# Fitting a helical minibinder to VC_1957

The binding site on the YcgL domain-containing protein VC_1957 poses a mixed chemical problem. Leucines, prolines and a phenylalanine lie among lysines, glutamates and glutamines, so a binder must cover greasy surface while accommodating polar neighbours.

The target sequence is: MLCSIYKSPKKEGTYLYIPKRDDFSQVPDTLKQMFGKPIFVMLVNLEQRRLAQVNVEKVKQSMQEQGFFLQLPPPPENLLEQHKERKARQTP

The starting 68-residue minibinder is: SNLKKFVRTLKAIMKIFAEHLSPKKRKIMKRYARKFLKRLKKNKSKKKRKKIVIEFFDEMYKLLMSQQ

This is the structural model for those sequences.
Amino acid sequence: MLCSIYKSPKKEGTYLYIPKRDDFSQVPDTLKQMFGKPIFVMLVNLEQRRLAQVNVEKVKQSMQEQGFFLQLPPPPENLLEQHKERKARQTP
Amino acid sequence: SNLKKFVRTLKAIMKIFAEHLSPKKRKIMKRYARKFLKRLKKNKSKKKRKKIVIEFFDEMYKLLMSQQ
Repeated sequence: MLCSIYKSPKKEGTYLYIPKRDDFSQVPDTLKQMFGKPIFVMLVNLEQRRLAQVNVEKVKQSMQEQGFFLQLPPPPENLLEQHKERKARQTP
Repeated sequence: SNLKKFVRTLKAIMKIFAEHLSPKKRKIMKRYARKFLKRLKKNKSKKKRKKIVIEFFDEMYKLLMSQQ
């Protein structure tokens, strides 16, 4: 599954994943307004790429159910947990 | 009605944040959601309902980033 990833200029650490580049039709208007003008980051193949801060299966499920996935920044108390998960995923 | 659309969006926001919030913060989110649902029902204007939903997201984003 290919998806296009965009960065929010309004909400730091917030990213939007959509299945078709520049097709935001499945994103509610209120979320688009909150998110701001999308800044294209990259195209990824979820079958071939591990994402350091997201569960790929949850991304796929959200894409199937809603047509998008919204990645939120990690809360401050979870920064240590995020470090441990990222380190483990990068170790062969 | 347009109310159903905005309620659906507010619930979608709750689902998005639920996985990222501690149990304590999830309780706070639910309390805010009840308050904002009452505001949605009370204000029948599409313009005002849109603003209410955006405010809810902003409050949940602040909650997520808070040190509590």

Nothing here is measured at the bench: structures and outcomes alike are computed predictions. Each round makes a mutation in the binder and compares it with the baseline, the best design so far.

## The tail and helix 1

Q: In round 1, does p.Gln67Pro weaken binding?

A: No, predicted binding looks unaffected. Gln67, in the binder's tail, rests against target Pro76, while proline finds no lasting partner. That contact seems to contribute little, and the starting design remains the baseline.

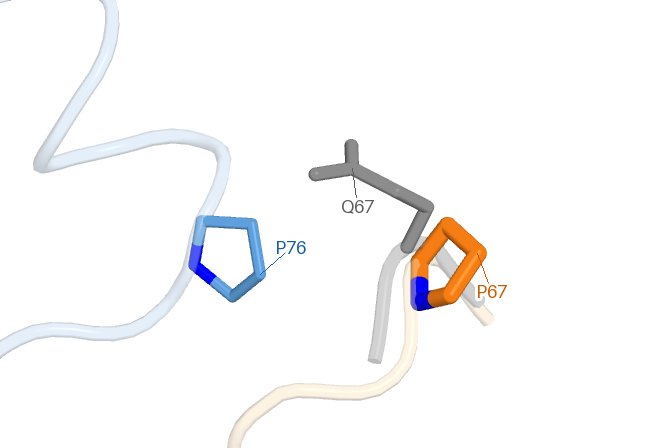
The p.Gln67Pro mutation, with the old side chain in gray, the new one in orange and target Pro76 in blue. These views use one predicted model apiece and draw its polar contacts as dashes; the text goes by what most predictions agree on, which may be fewer bonds.

Q: Judge round 2's p.Ala12Leu variant: does binding drop?

A: No, it climbs sharply in the prediction. Ala12 on helix 1 makes no consistent contact, whereas leucine reaches target Gln66 and Phe68. The longer hydrocarbon side chain probably buries surface that a methyl group cannot reach. Leu12 joins the baseline.

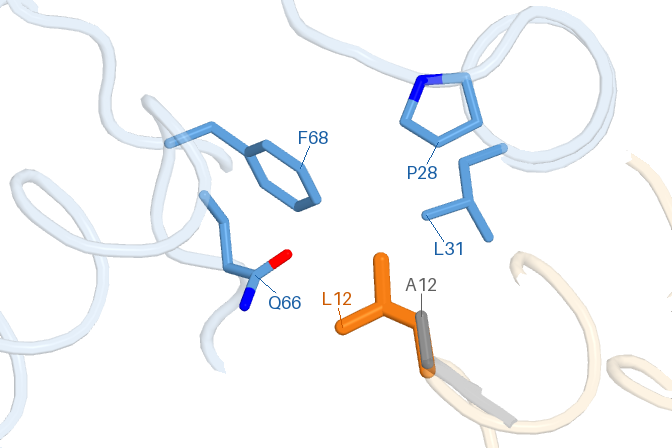
The p.Ala12Leu mutation with target Pro28, Leu31, Gln66 and Phe68.

Q: Is round 3's p.Phe17Leu variant worth pursuing?

A: No, it is predicted to bind worse. Both side chains touch target Leu72 from helix 1, so the partner is unchanged. The broad aromatic ring may simply cover it better, and Phe17 stays.

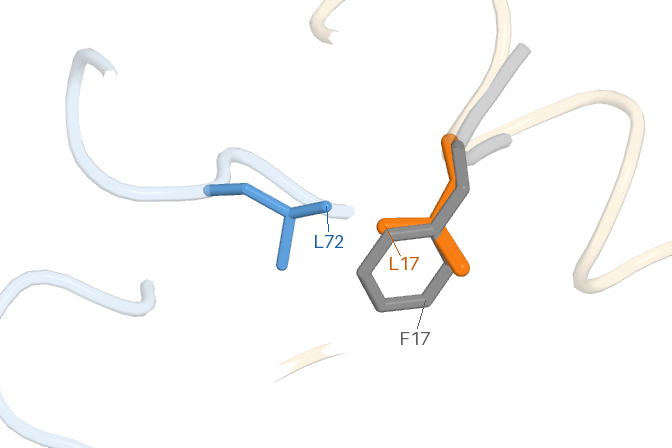
The p.Phe17Leu mutation beside target Leu72.

Q: The claim in round 4 is that p.Glu19Ile binds better than the baseline. Agree or disagree?

A: Disagree; modelled binding is worse. Glu19 on helix 1 lies against target Lys58 and forms a salt bridge with it. Uncharged isoleucine only grazes target Lys58 and Phe69. Contacts also shift elsewhere, but the lost charge pair is the likeliest cause.

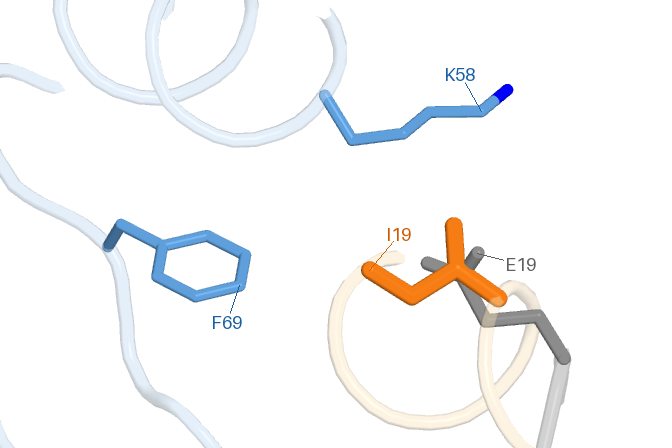
The p.Glu19Ile mutation with target Lys58 and Phe69.

## Helix 3 and the target's proline stretch

Q: If round 5's p.Tyr61Arg variant were built, would it beat the baseline?

A: Probably not; it is expected to fall far short. Tyr61 on helix 3 sits against target Lys11 and Pro73 and hydrogen-bonds to the backbone of target Glu12. Arginine keeps only Lys11, bringing two positive charges together. Binder Phe57 and Leu64 also lose target Leu31 and Pro73, respectively. Repulsion and lost packing plausibly compound each other.

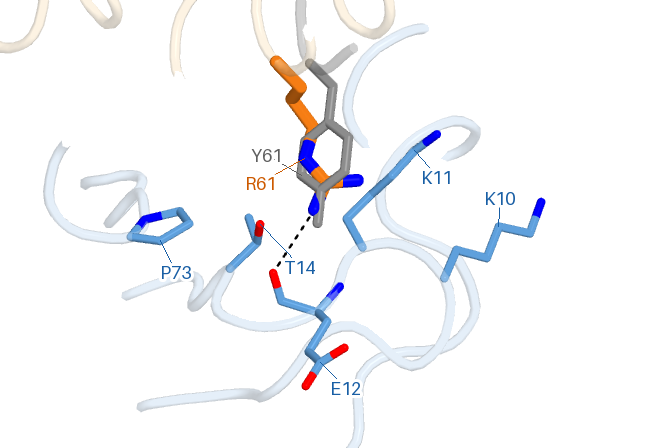
The p.Tyr61Arg mutation with target Lys10, Lys11, Glu12, Thr14 and Pro73.

Q: Would the binder do better or worse after p.Leu64Phe in round 6?

A: Far worse, according to the prediction. Leu64 on helix 3 nestles against target Leu72, Pro73 and Pro75, and phenylalanine meets the same residues. Binder Gln67 loses target Pro76, though round 1 suggests that matters little. The contacts do not explain so large a drop; perhaps the rigid ring fits poorly.

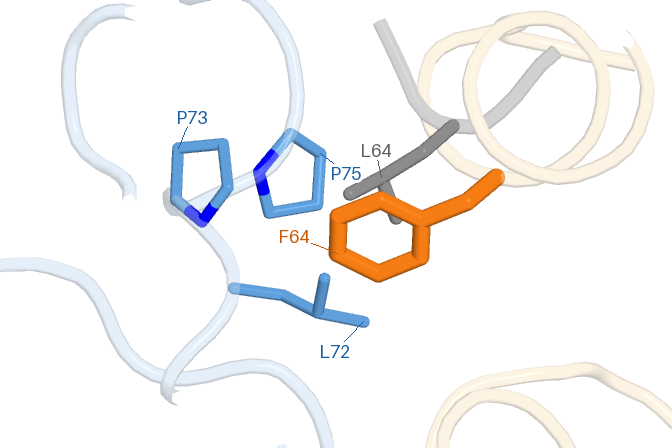
The p.Leu64Phe mutation with target Leu72, Pro73 and Pro75.

## Along the face of helix 1

Q: In round 7, does p.Glu19Tyr weaken binding?

A: Yes, it is predicted to. Tyrosine still leans on target Lys58 but cannot form glutamate's salt bridge. Together with the isoleucine result, this suggests that the negative charge matters more than mere contact with the lysine.

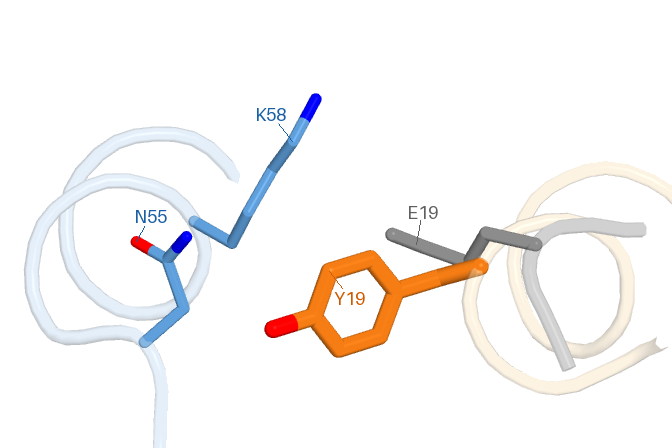
The p.Glu19Tyr mutation with target Asn55 and Lys58.

Q: Judge round 8's p.Phe17Ile variant: does binding drop?

A: Yes, computed binding drops. Isoleucine keeps the contact with target Leu72, as leucine does. With both smaller aliphatic residues falling short, the size or flatness of phenylalanine appears to count.

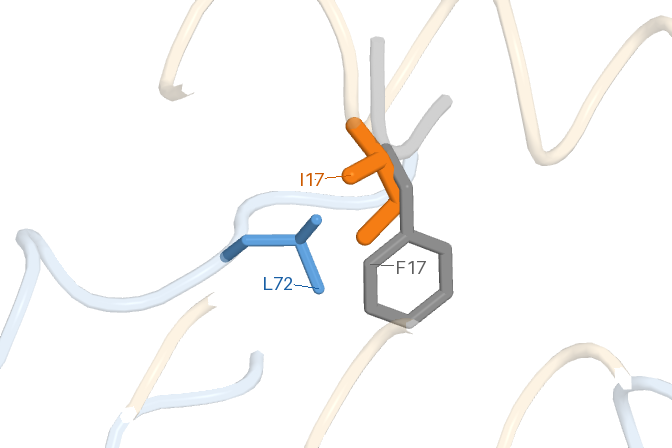
The p.Phe17Ile mutation beside target Leu72.

Q: Is p.Thr9Phe, in round 9, worth pursuing for binding?

A: No, it is predicted to bind much worse. Thr9 on helix 1 touches target Pro28, and phenylalanine adds target Thr30. However, binder Ile13 and Phe57 both lose target Leu31. The bulky ring may prop the surfaces apart, gaining a local contact at the expense of hydrophobic packing nearby.

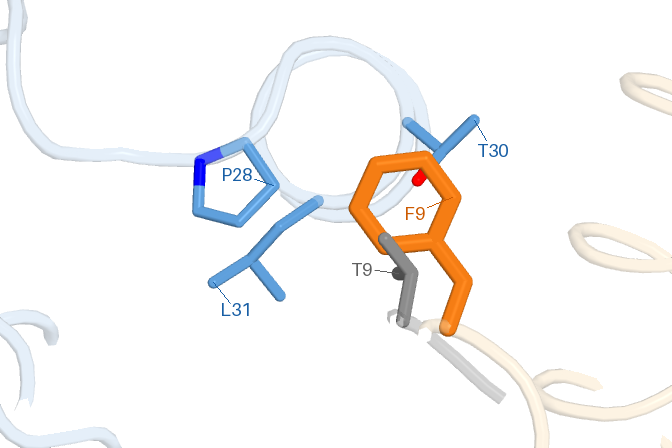
The p.Thr9Phe mutation with target Pro28, Thr30 and Leu31.

## The charged residues of helix 3

Q: The claim in round 10 is that p.Lys50Met binds better than the baseline. Agree or disagree?

A: Agree, modelled binding improves. Lys50 lies against target Thr30 and Gln33, while methionine only brushes these and target Asp29. Binder Phe6 also loses target Thr30. These contacts do not account for the gain, although a neutral side chain might be easier to shield from water. Met50 joins Leu12 in the baseline.

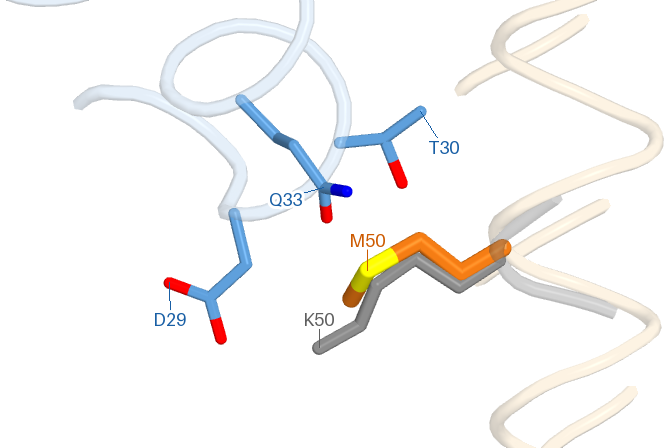
The p.Lys50Met mutation with target Asp29, Thr30 and Gln33.

Q: If round 11's p.Asp58Ile variant were built, would it beat the baseline?

A: Probably not; its predicted binding falls short. Binder Asp58 forms a salt bridge with target Lys11, which isoleucine scarcely reaches. Binder Phe6 and Thr9 pick up target Thr30 and Pro28, respectively, but apparently cannot make up for the missing charge pair.

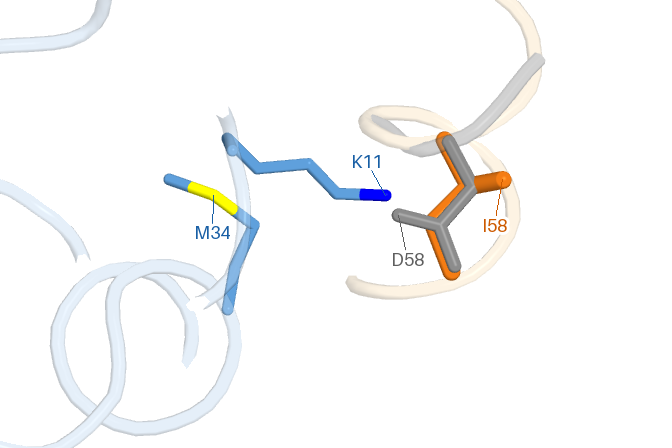
The p.Asp58Ile mutation with target Lys11 and Met34.

Q: Would binding be better or worse after p.Lys51Gln in round 12?

A: Neither; it is expected to be similar. Neither lysine nor glutamine engages the target steadily from this helix 3 position. Binder Phe6 regains target Thr30 without evident benefit, and the baseline stands.

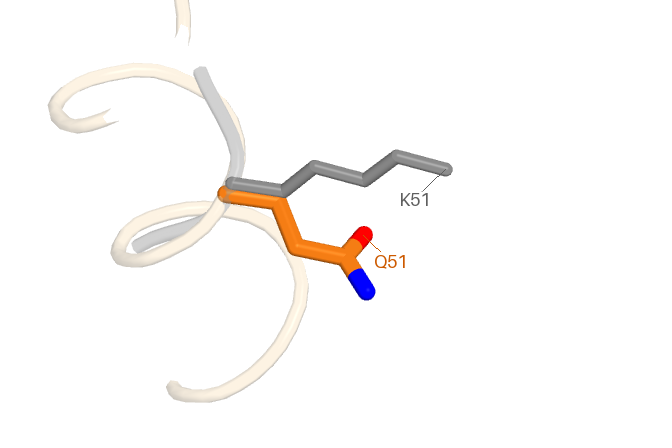
A close-up of p.Lys51Gln in the binder.

## The periphery and the end of helix 3

Q: In round 13, does p.Ser66Ala weaken binding?

A: No, computed binding looks unaffected. Ser66 in the tail skims target Pro76 and Glu77, and alanine skims only Pro76. The hydroxyl seems dispensable, but the mutation is not kept.

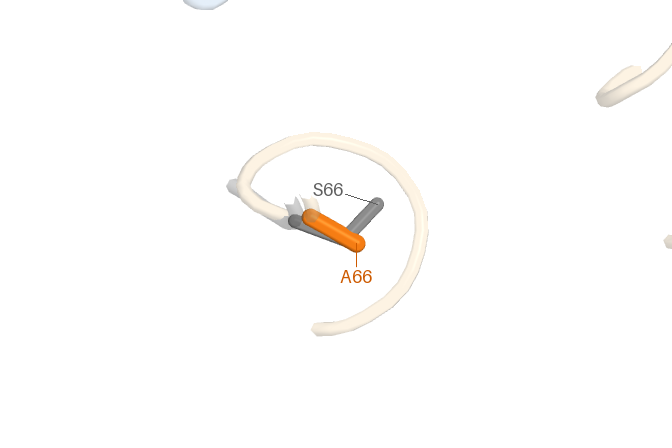
A close-up of p.Ser66Ala in the binder.

Q: Judge round 14's p.Gln68Asn variant: does binding drop?

A: No, it holds steady in the prediction. The binder's terminal residue has no stable target contact with either amide, so shortening it probably matters little. Gln68 stays.

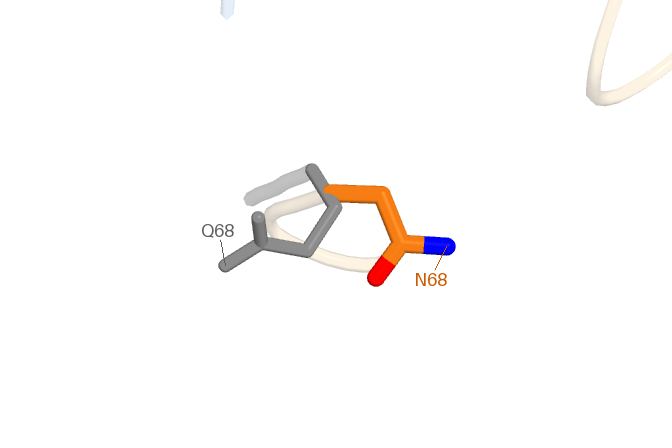
A close-up of p.Gln68Asn in the binder.

Q: Is round 15's p.Val7Thr variant worth pursuing?

A: Not for binding, which is predicted to be about the same. Threonine swaps a methyl for a hydroxyl on helix 1, where neither residue holds on to the target. The baseline keeps Val7.

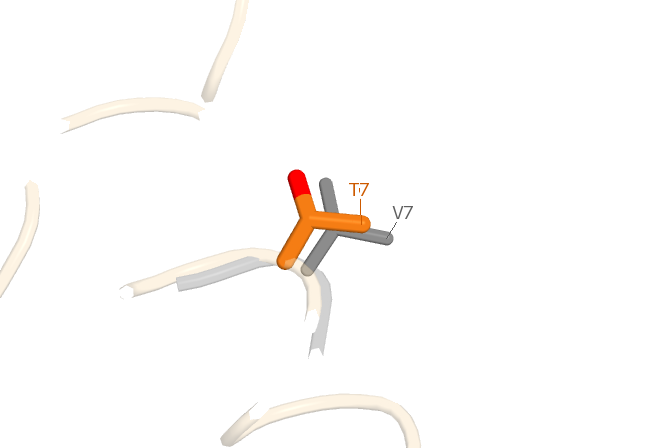
A close-up of p.Val7Thr in the binder.

Q: The claim in round 16 is that p.Leu64Trp binds better than the baseline. Agree or disagree?

A: Disagree; modelled binding is far worse. Tryptophan keeps leucine's contacts with target Leu72 and Pro75, but trades packing against Pro73 for a hydrogen bond to its backbone. Among other gains and losses, binder Tyr61 comes away from target Lys11. As with phenylalanine, the ring is probably too bulky for this spot.

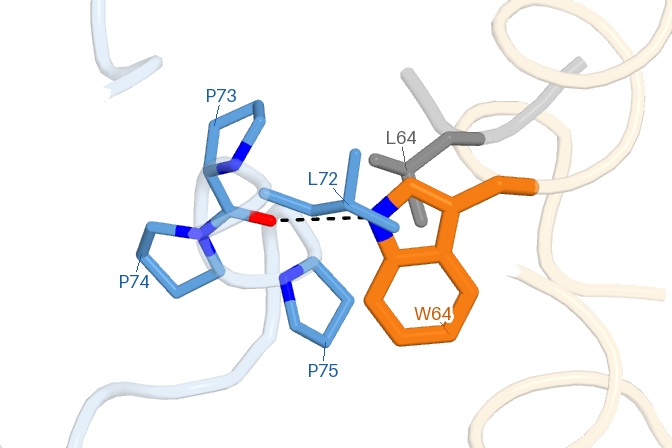
The p.Leu64Trp mutation with target Leu72, Pro73, Pro74 and Pro75.

## The whole interface

The best design carries p.Ala12Leu and p.Lys50Met. It is predicted to bind far better than the start, with a confidently modelled interface.

Its sequence is: SNLKKFVRTLKLIMKIFAEHLSPKKRKIMKRYARKFLKRLKKNKSKKKRMKIVIEFFDEMYKLLMSQQ

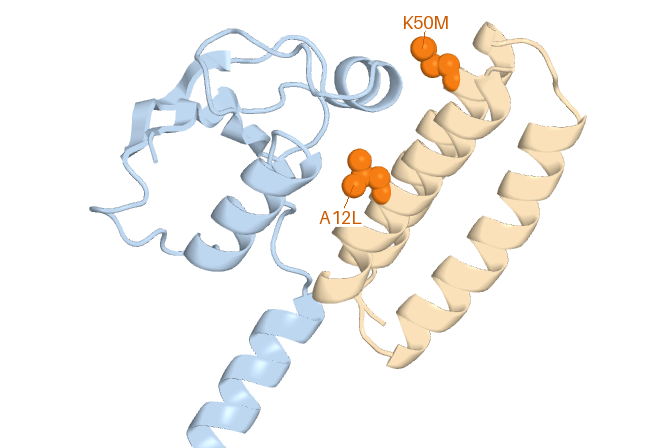
The final complex, with the target in pale blue, the binder in pale orange and the mutated side chains as orange spheres.

The predictions favor a hydrophobic face built from binder helices 1 and 3. Leu12 reaches target Gln66 and Phe68, aromatic Phe17 covers target Leu72, and compact Leu64 fits the proline stretch. Ile13, Ile16 and Phe57, never varied here, together cover target Leu31, Met34, Leu70 and Leu72. At binder position 50, methionine is preferred to lysine.

Around that face, they favor acidic residues at binder positions 19 and 58, paired with target Lys58 and Lys11, respectively, and Tyr61 with its ring and hydrogen bond. The tail and positions 7 and 51 look indifferent to the changes tried. The moves to avoid, by these predictions, are removing either salt bridge, placing positive charge beside target Lys11, shrinking Phe17, and putting large rings at binder positions 9 or 64.